# Side-chain changes in a minibinder against a polyketide cyclase

The target was a polyketide cyclase from Actinomycetes: MPEAFASAVIPARVTTVWRVVRDFGGLAAWQPAVADCVLAGAEAPDRVGCVRTLSMADGETVVESLLALDDRTRSLTYGIVSSPYPVRSYQATMWVLPLTATDETFVGWSVNFDCDRAHTDELTKTFRTDVFAAGLRGLADHCHTP

The starting design was a 78-residue minibinder: GKKKYYVARVYNPKKNEIRHEVIMKKDGEFQVLASYKPDQDFPDQEVDEKIKKKIKKFLKEYLGDEDVDIKVIAELIN

Modelled complex:
């Protein structure tokens, strides 16, 4: 099963960064690939099964569901319900760790996905660079803004 | 000075344990910032071979006499 991963160190405290990451409906505030993010119904954004509909900057629509959120480990897992990506399955996790020596935050973002072999290299690069790496830069900018 | 960050996978066969070590390079010096058990293993990214060797040497000294397998697996986005 193909995998992709990116990570960053963000010059903000872990509680600040986790508050932003755990907000399932707040993705558009920091992820440059996302123009708008709308939660389904009146669902709380931290409940398993919560669904977000993303209007992507390129005009496509992605629908994702929250699969797990754990405030003790500061981790969040989500999956794709519907997307333009040629995947059969997609399960991604973000997690954050305190870097107490510098009072900064490590953020990891990974995915396991299934697709036809012909798409593996292209999708891996797309997820790693265009989604995760770009998103982590946006997250860092967002958390740094006073 | 400029900061760069890396992740290394450390396997301890006596404990049968994998940990990820987050390493900062600043002003030519390395420092371990965090150590955690990964929830999910992930594929290696390209990291400069010269820096990999330096980090492995640093971690061997940092970890002392532990018989561990060290692999530098990522350079973090800054």
């Amino acid at each position: 099963m193909p995998e992709a991963f990116a990570s960053a160190v963000i010059p903000a405290r872990v509680t600040t960064v986790w508050r932003v990451v755990r907000d399932f409906g707040g993705l558009a505030a920091w992820q440059p690939a996302v123009a708008d993010c709308v939660l389904a119904g009146a669902e709380a954004p931290d409940r398993v099964g919560c669904v977000r509909t993303l209007s992507m900057a390129d005009g496509e629509t992605v629908v994702e569901s929250l699969l797990a959120l754990d405030d003790r480990t500061r981790s969040l897992t989500y999956g794709i319900v519907s997307s333009p990506y040629p995947v059969r399955s997609y399960q991604a996790t973000m997690w954050v760790l305190p870097l107490t020596a510098t009072d900064e935050t490590f953020v990891g973002w990974s995915v396991n996905f299934d697709c036809d072999r012909a798409h593996t290299d292209e999708l891996t690069k797309t997820f790693r660079t265009d989604v995760f790496a770009a998103g982590l830069r946006g997250l860092a900018d967002h958390c740094h803004t006073p | 000075g400029k900061k760069k960050y890396y992740v290394a996978r450390v396997y301890n066969p006596k404990k049968n344990e994998i940990r990820h070590e987050v390493i900062m390079k600043k002003d030519g010096e390395f420092q371990v910032l965090a150590s955690y058990k990964p929830d999910q293993d992930f594929p290696d990214q390209e990291v400069d071979e010269k820096i990999k060797k330096k980090i492995k040497k640093f971690l061997k000294e940092y970890l002392g006499d532990e018989d561990v397998d060290i692999k530098v697996i990522a350079e973090l986005i800054n």

The site lay mainly on the target's strands, where F5, W95, L97 and F106 offered a hydrophobic surface and E3 and E104 supplied negative charge. It extended to a target loop at T102 and a helix at A133. Every structure and binding outcome described here was computed, and none was measured. Each mutant was made from, and compared with, the best design so far, called the incumbent.

## Y36I/F42N

Binder Y36, on the third strand, rested against target W95, L97 and F106, while loop residue F42 touched target F5 and W95. With both changes in place, the binder was predicted to bind worse. No reliable pose emerged. Lost aromatic surface may have mattered, but neither change was isolated.

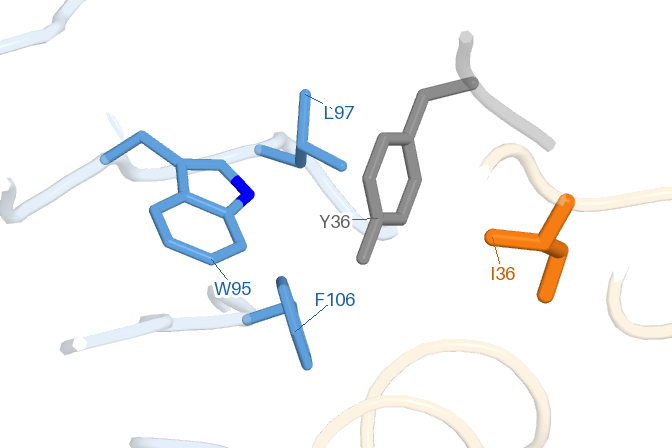
Y36I overlaid on the earlier pose, with the old side chain gray, the new one orange and target W95, L97 and F106 blue. The close-ups each come from a single predicted structure, whose polar contacts are dashed; only those that persist from model to model count as bonds in the text.

## F42L

Leucine replaced the binder ring that met target F5 and W95. Modelled in complex, this mutant seemed about as good a binder, and the incumbent stayed. L42 kept both partners and binder P43 reached target F5, suggesting that position 42 did not need aromaticity.

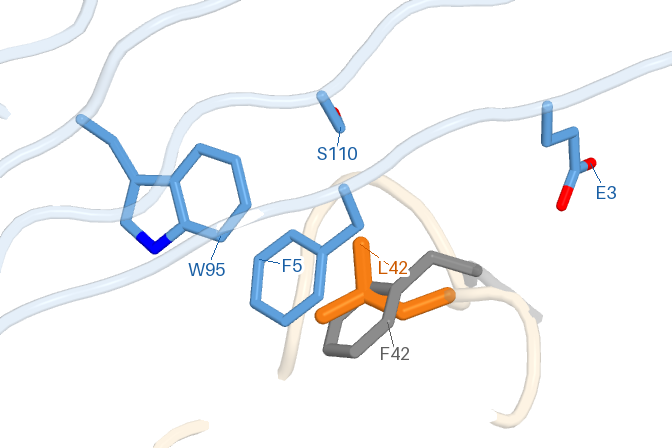
F42L beside target E3, F5, W95 and S110.

## F42I/P43D

The same phenylalanine changed together with its loop neighbour P43, which lay against target E3. The pair probably tightened binding, according to the prediction, and the mutant became the incumbent. I42 retained only target F5, and D43 merely grazed target E3. These sparser contacts did not explain the gain, and neither change could be credited alone.

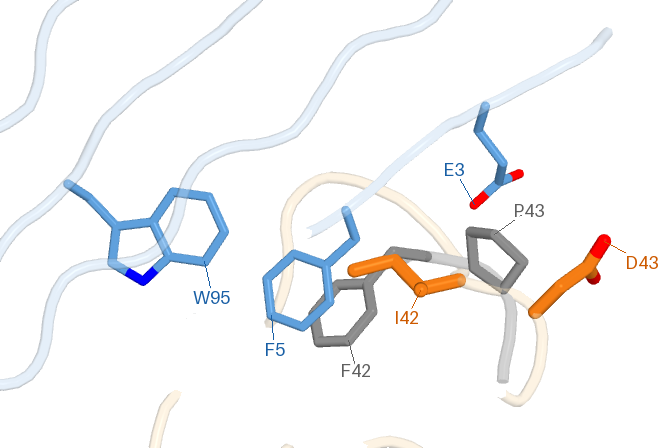
F42I/P43D with target E3, F5 and W95.

## D41N

Binder D41, in the same loop, made only marginal contact with target E3. Our calculations indicated that its neutral counterpart, asparagine, disfavored complex formation. N41 brushed target E3 and N112, and binder D43 gained a backbone hydrogen bond to E3, while binder L33 lost target T102. Removing a charge near another acid might have been expected to help, so the cause remained unclear.

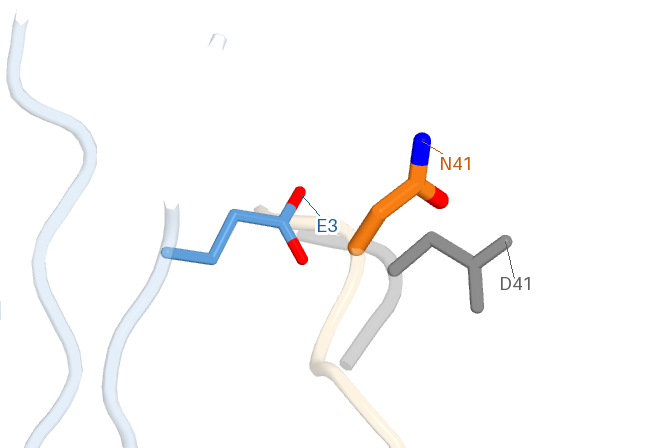
D41N near target E3.

## K3D

Binder K3, in the N-terminal loop, formed a salt bridge with target E104. The computed effect of reversing its charge was strongly unfavorable. The binder could no longer be placed with confidence, plausibly because two carboxylates would now repel each other.

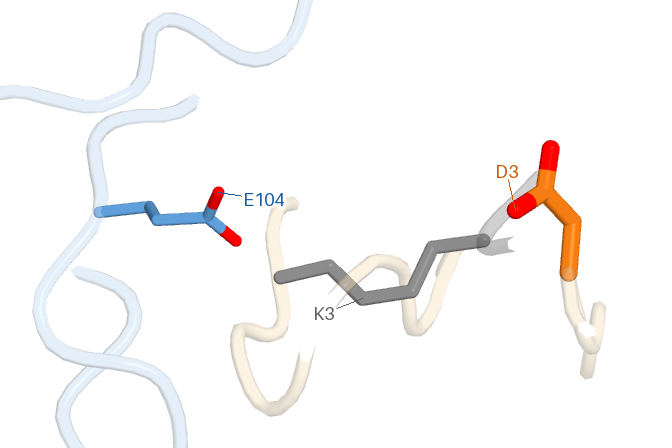
K3D superimposed on the earlier pose, beside target E104.

## K4E/D41S

Binder K4, on the first strand, had no consistent partner, and D41 skimmed target E3. With these changes in place, predicted binding was far worse. The pose was uncertain, so contacts offered no explanation, although added negative charge or an altered loop could have contributed.

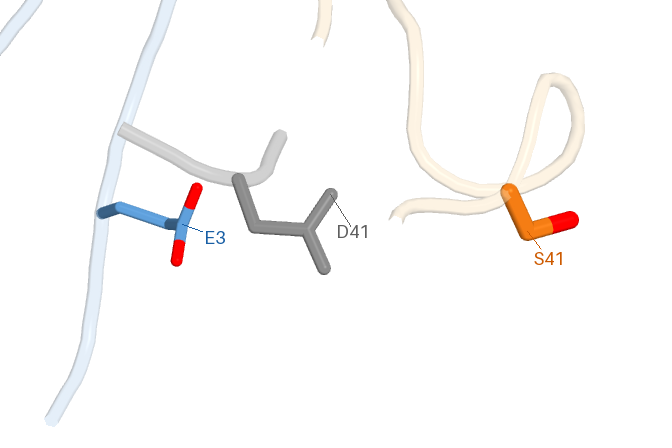
D41S laid onto the earlier pose, near target E3.

## D41G

Glycine removed the side chain from binder D41, at the fringe of target E3. The modelled mutant appeared to be a weaker binder. G41 still grazed E3, and binder D43 gained a salt bridge with target R128, but binder L33 again left target T102. Since asparagine had also fared poorly, aspartate may have helped indirectly by shaping the loop.

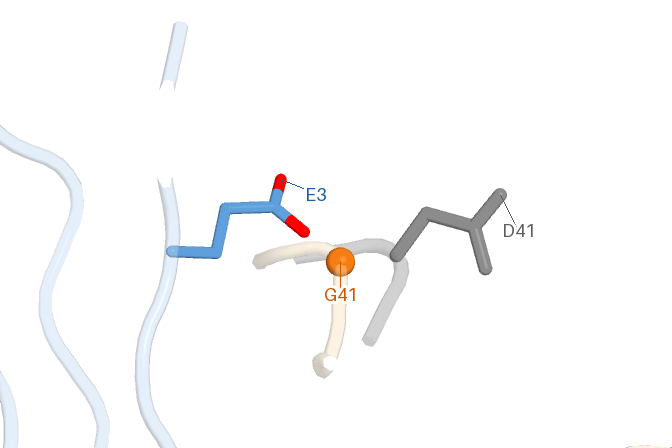
D41G with target E3.

## M24L

Binder M24, on the second strand, leaned on target T102. Leucine probably loosened binding, as far as the model could tell. L24 found no lasting contact, and binder L33 also lost T102. The longer, unbranched methionine presumably reached this target loop more easily.

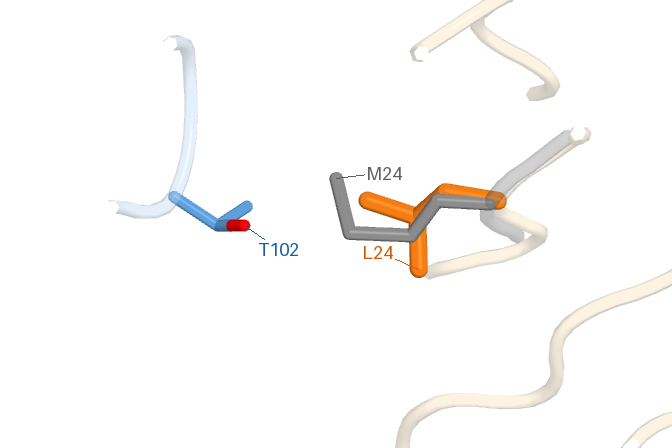
M24L and target T102.

## V7L

Binder V7, on the first strand, touched target F106. Our calculations indicated that leucine strongly favored complex formation, and the change joined F42I/P43D in the incumbent. L7 contacted both target F5 and F106, so its extra carbon probably let it span the two rings. The gain came although binder I77 lost target R137 and binder D43 sat close to the like-charged target E3.

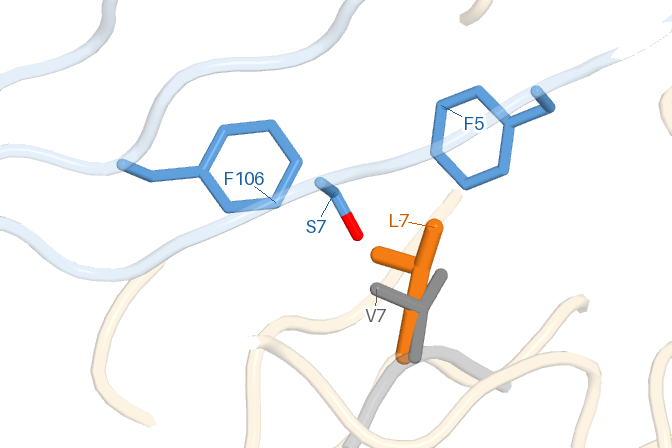
V7L among target F5, S7 and F106.

## V22W/Q45F

Binder V22, on the second strand, met target L99 and F106, while loop residue Q45 hydrogen-bonded to the backbone of target F5. The predicted effect was highly unfavorable, and no dependable pose was found. Tryptophan may have crowded the interface, and a phenylalanine side chain cannot make glutamine's hydrogen bond, but the two effects were not separated.

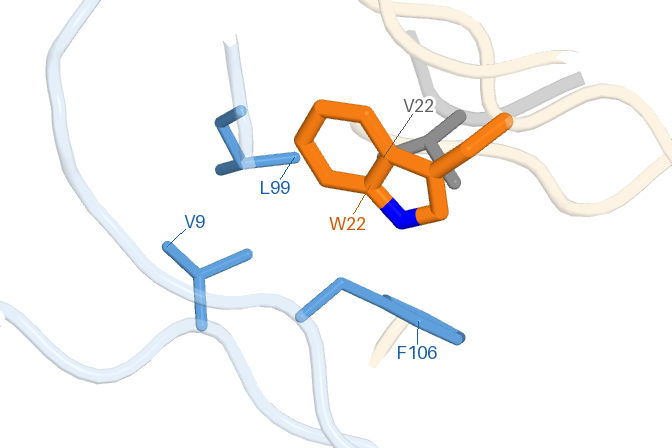
V22W with target V9, L99 and F106.

## Y36F/I77T

Binder Y36 covered target W95, L97 and F106. I77, in the binder's C-terminal loop, paired its backbone with target S7 and V9 and nestled against target A8, A133 and L136. With both replaced, the binder was expected to bind far worse. F36 kept its partners, and binder Q40 gained contacts with target E3 and V111, but T77 retained only the bond to V9. This suggested that a small polar residue suited that nonpolar patch poorly, though Y36F could also have contributed.

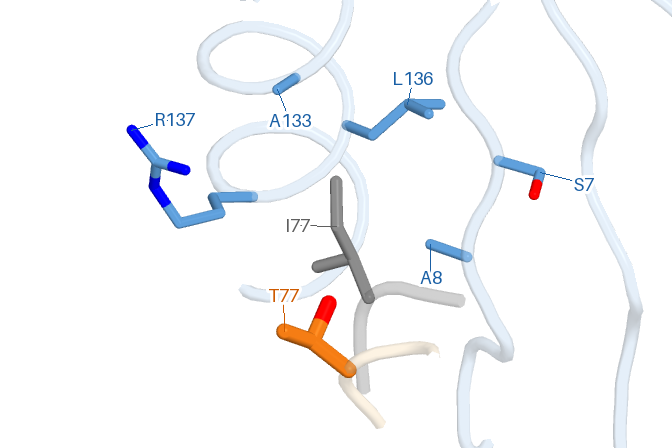
I77T beside target S7, A8, A133, L136 and R137.

## L7Y/D41N

Binder L7 bridged target F5 and F106, while D41 scarcely reached target E3. In the modelled complex, the double mutant seemed a much weaker binder. Both positions kept those contacts, but binder Y36 lost target F106 and binder Q40 lost its hydrogen bond to target S110. The bulky tyrosine may have displaced its neighbours, although D41N had already been unfavorable alone.

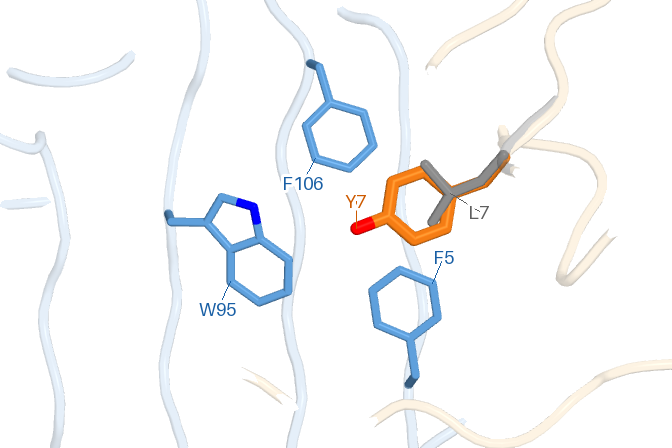
L7Y with target F5, W95 and F106.

## Y36E/I42T

Binder Y36 lay across target W95, L97 and F106, and I42 adjoined target F5. These polar replacements probably left binding far looser, by the calculations. E36 held only L97, whereas T42 still met F5. A carboxylate was presumably a poor substitute for a ring on this hydrophobic surface, though the share of I42T was unknown.

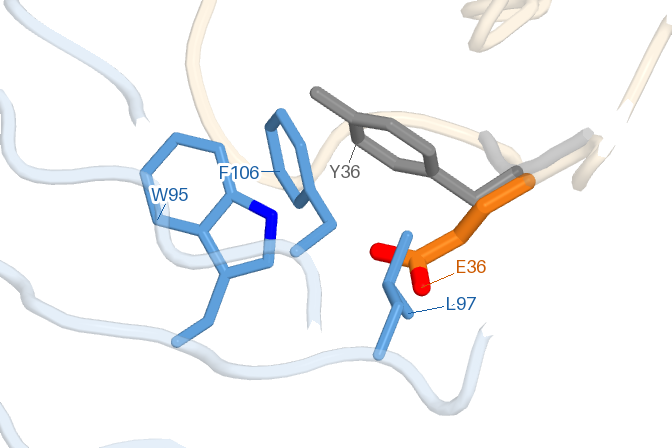
Y36E facing target W95, L97 and F106.

## I77V

Valine shortened binder I77, which touched target A8, A133 and L136 and shared backbone bonds with target S7 and V9. Our calculations indicated a roughly neutral effect on complex formation, and the incumbent stayed. V77 kept the S7 bond and contacted target S7, A133 and R137, while binder N78 gained a backbone hydrogen bond to R137. Binder K3 and Y5 lost target E104, and binder M24 lost target T102. The gains may have offset these losses.

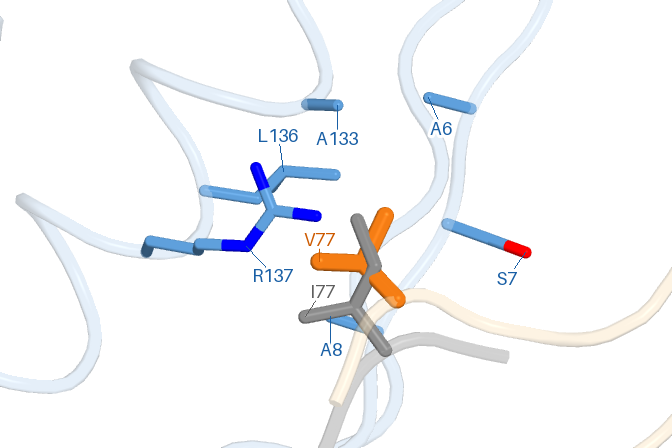
I77V amid target A6, S7, A8, A133, L136 and R137.

## N78F

The binder's terminal N78 only brushed target V9. Phenylalanine here was computed to be unfavorable. F78 spread over target A8, V9, L136, R137 and A140 and formed a backbone bond with V9, and binder A74 reached target F5. However, binder K3, Y5 and M24 lost their contacts with target E104 and T102. Because I77V had tolerated the same losses, the contacts did not fully explain the result.

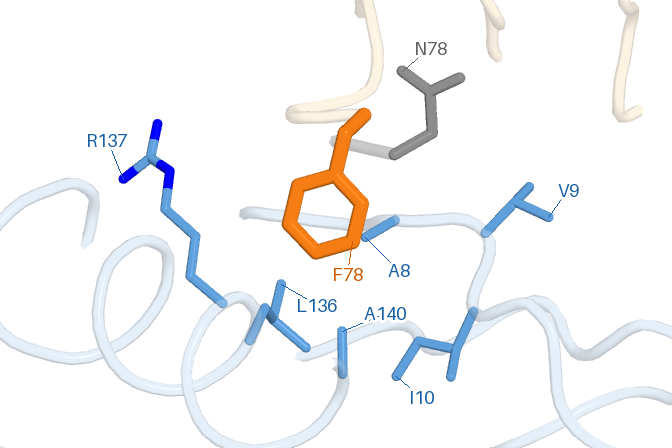
N78F with target A8, V9, I10, L136, R137 and A140.

## Y36F

This change removed only the hydroxyl from the binder ring lying on target W95, L97 and F106. With Y36F in place, the binder was predicted to bind worse. F36 lost W95, and binder L7 lost F106, so the hydroxyl may have helped seat the ring. The larger penalty for Y36F/I77T implied that threonine had added a cost of its own.

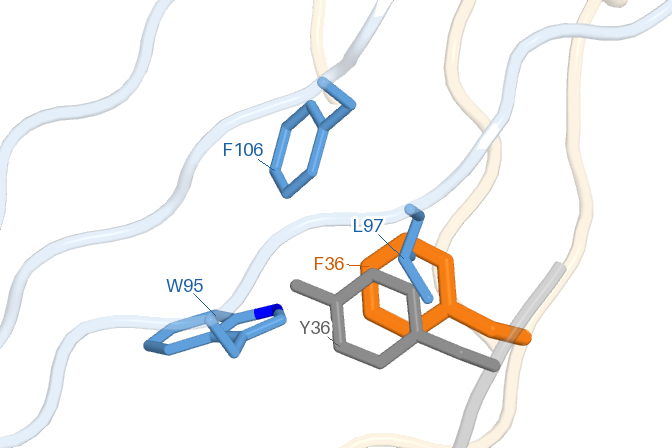
Y36F beside target W95, L97 and F106.

## L76H

Binder L76, in the C-terminal loop, sat against target S7, A8 and F106. The histidine mutant, as modelled, seemed a far weaker binder. The pose shifted, H76 kept only S7, binder Y36 lost F106, and binder I77 lost its backbone bonds to target S7 and V9. A polar ring apparently could not provide the packing that held this segment against the target strand.

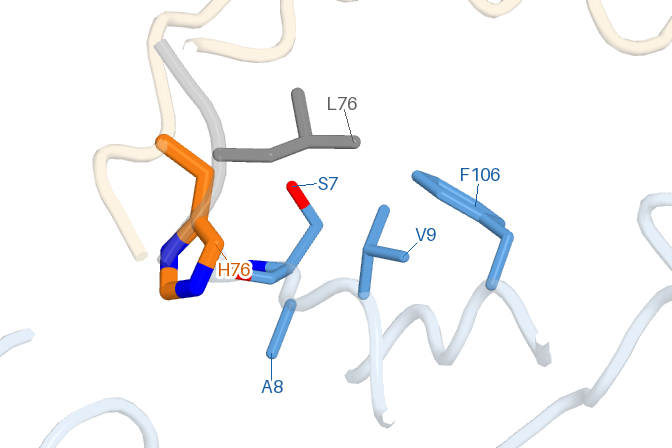
L76H near target S7, A8, V9 and F106.

## Y36V/I42E

Binder Y36 engaged target W95, L97 and F106, and I42 engaged target F5. Replacing both probably weakened binding greatly, according to the prediction. No trustworthy pose resulted. Valine may have been too small for the patch and glutamate too polar for F5, but neither was tested alone.

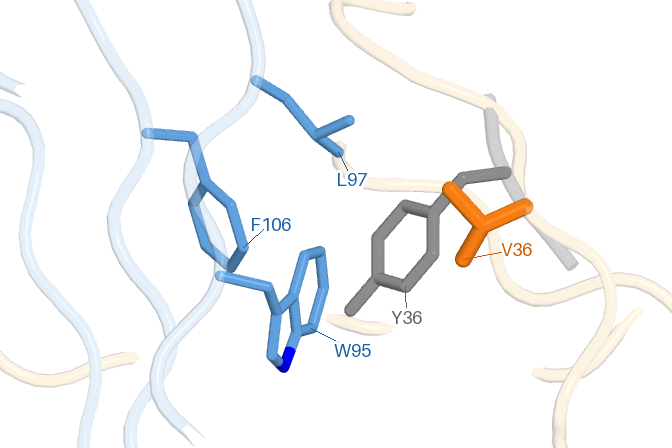
Y36V placed on the earlier pose, with target W95, L97 and F106.

## L76I

Isoleucine replaced its isomer at binder position 76, against target S7, A8 and F106. Our calculations indicated that this favored complex formation, and the mutant became the incumbent. I76 kept the same partners while binder I77 lost target L136, so contacts did not explain the gain. Branching at the beta carbon may have encouraged the extended backbone that pairs with the target strand.

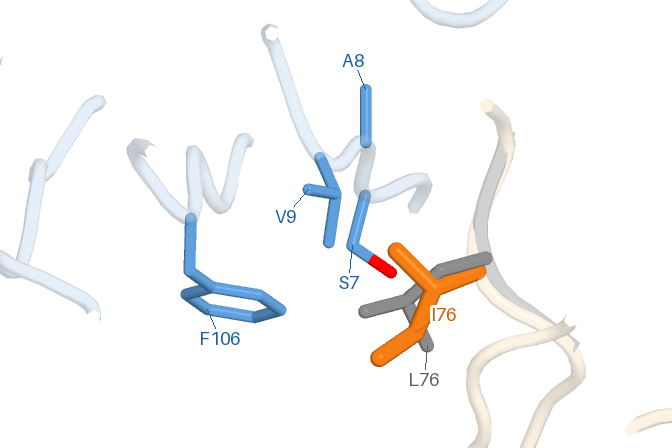
L76I with target S7, A8, V9 and F106.

## V7L/F42I/P43D/L76I

The best design carried these four changes and was predicted to bind far better than the start, with a confidently modelled interface: GKKKYYLARVYNPKKNEIRHEVIMKKDGEFQVLASYKPDQDIDDQEVDEKIKKKIKKFLKEYLGDEDVDIKVIAEIIN

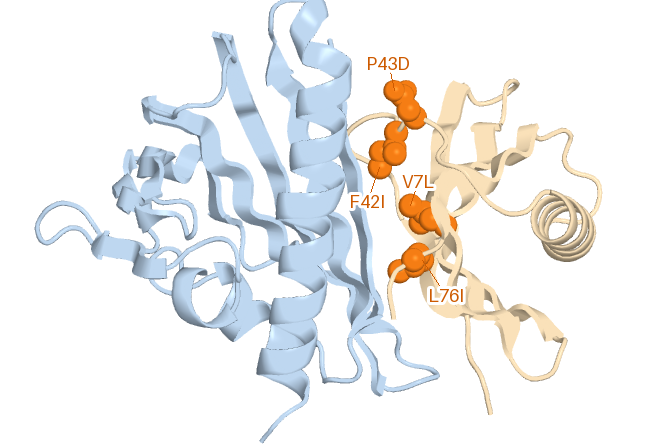
The whole complex, with the target pale blue, the binder pale orange and the side chains of V7L/F42I/P43D/L76I as orange spheres.

The predictions favored closely fitted hydrophobic side chains over target F5, W95, L97 and F106. In the binder, this meant leucine at 7, tyrosine at 36 and isoleucine at 76, supported by valine at 22. Position 42 tolerated leucine, and isoleucine was favored there together with D43. Isoleucine or valine suited position 77, whose backbone paired with the target strand.

Around this core, the predictions favored keeping binder M24 against target T102 and D41 in its loop. The best design also retained binder K3 and Y5 at target E104, and binder Q45 at the backbone of target F5. The calculations argued against an acid facing target E104, a polar ring at binder position 76 and phenylalanine at 78, despite the extra contacts it made. On the less certain evidence of double mutants, they also argued against large aromatics at 7, 22 or 45, small or charged residues at 36, and polar residues at 42 or 77.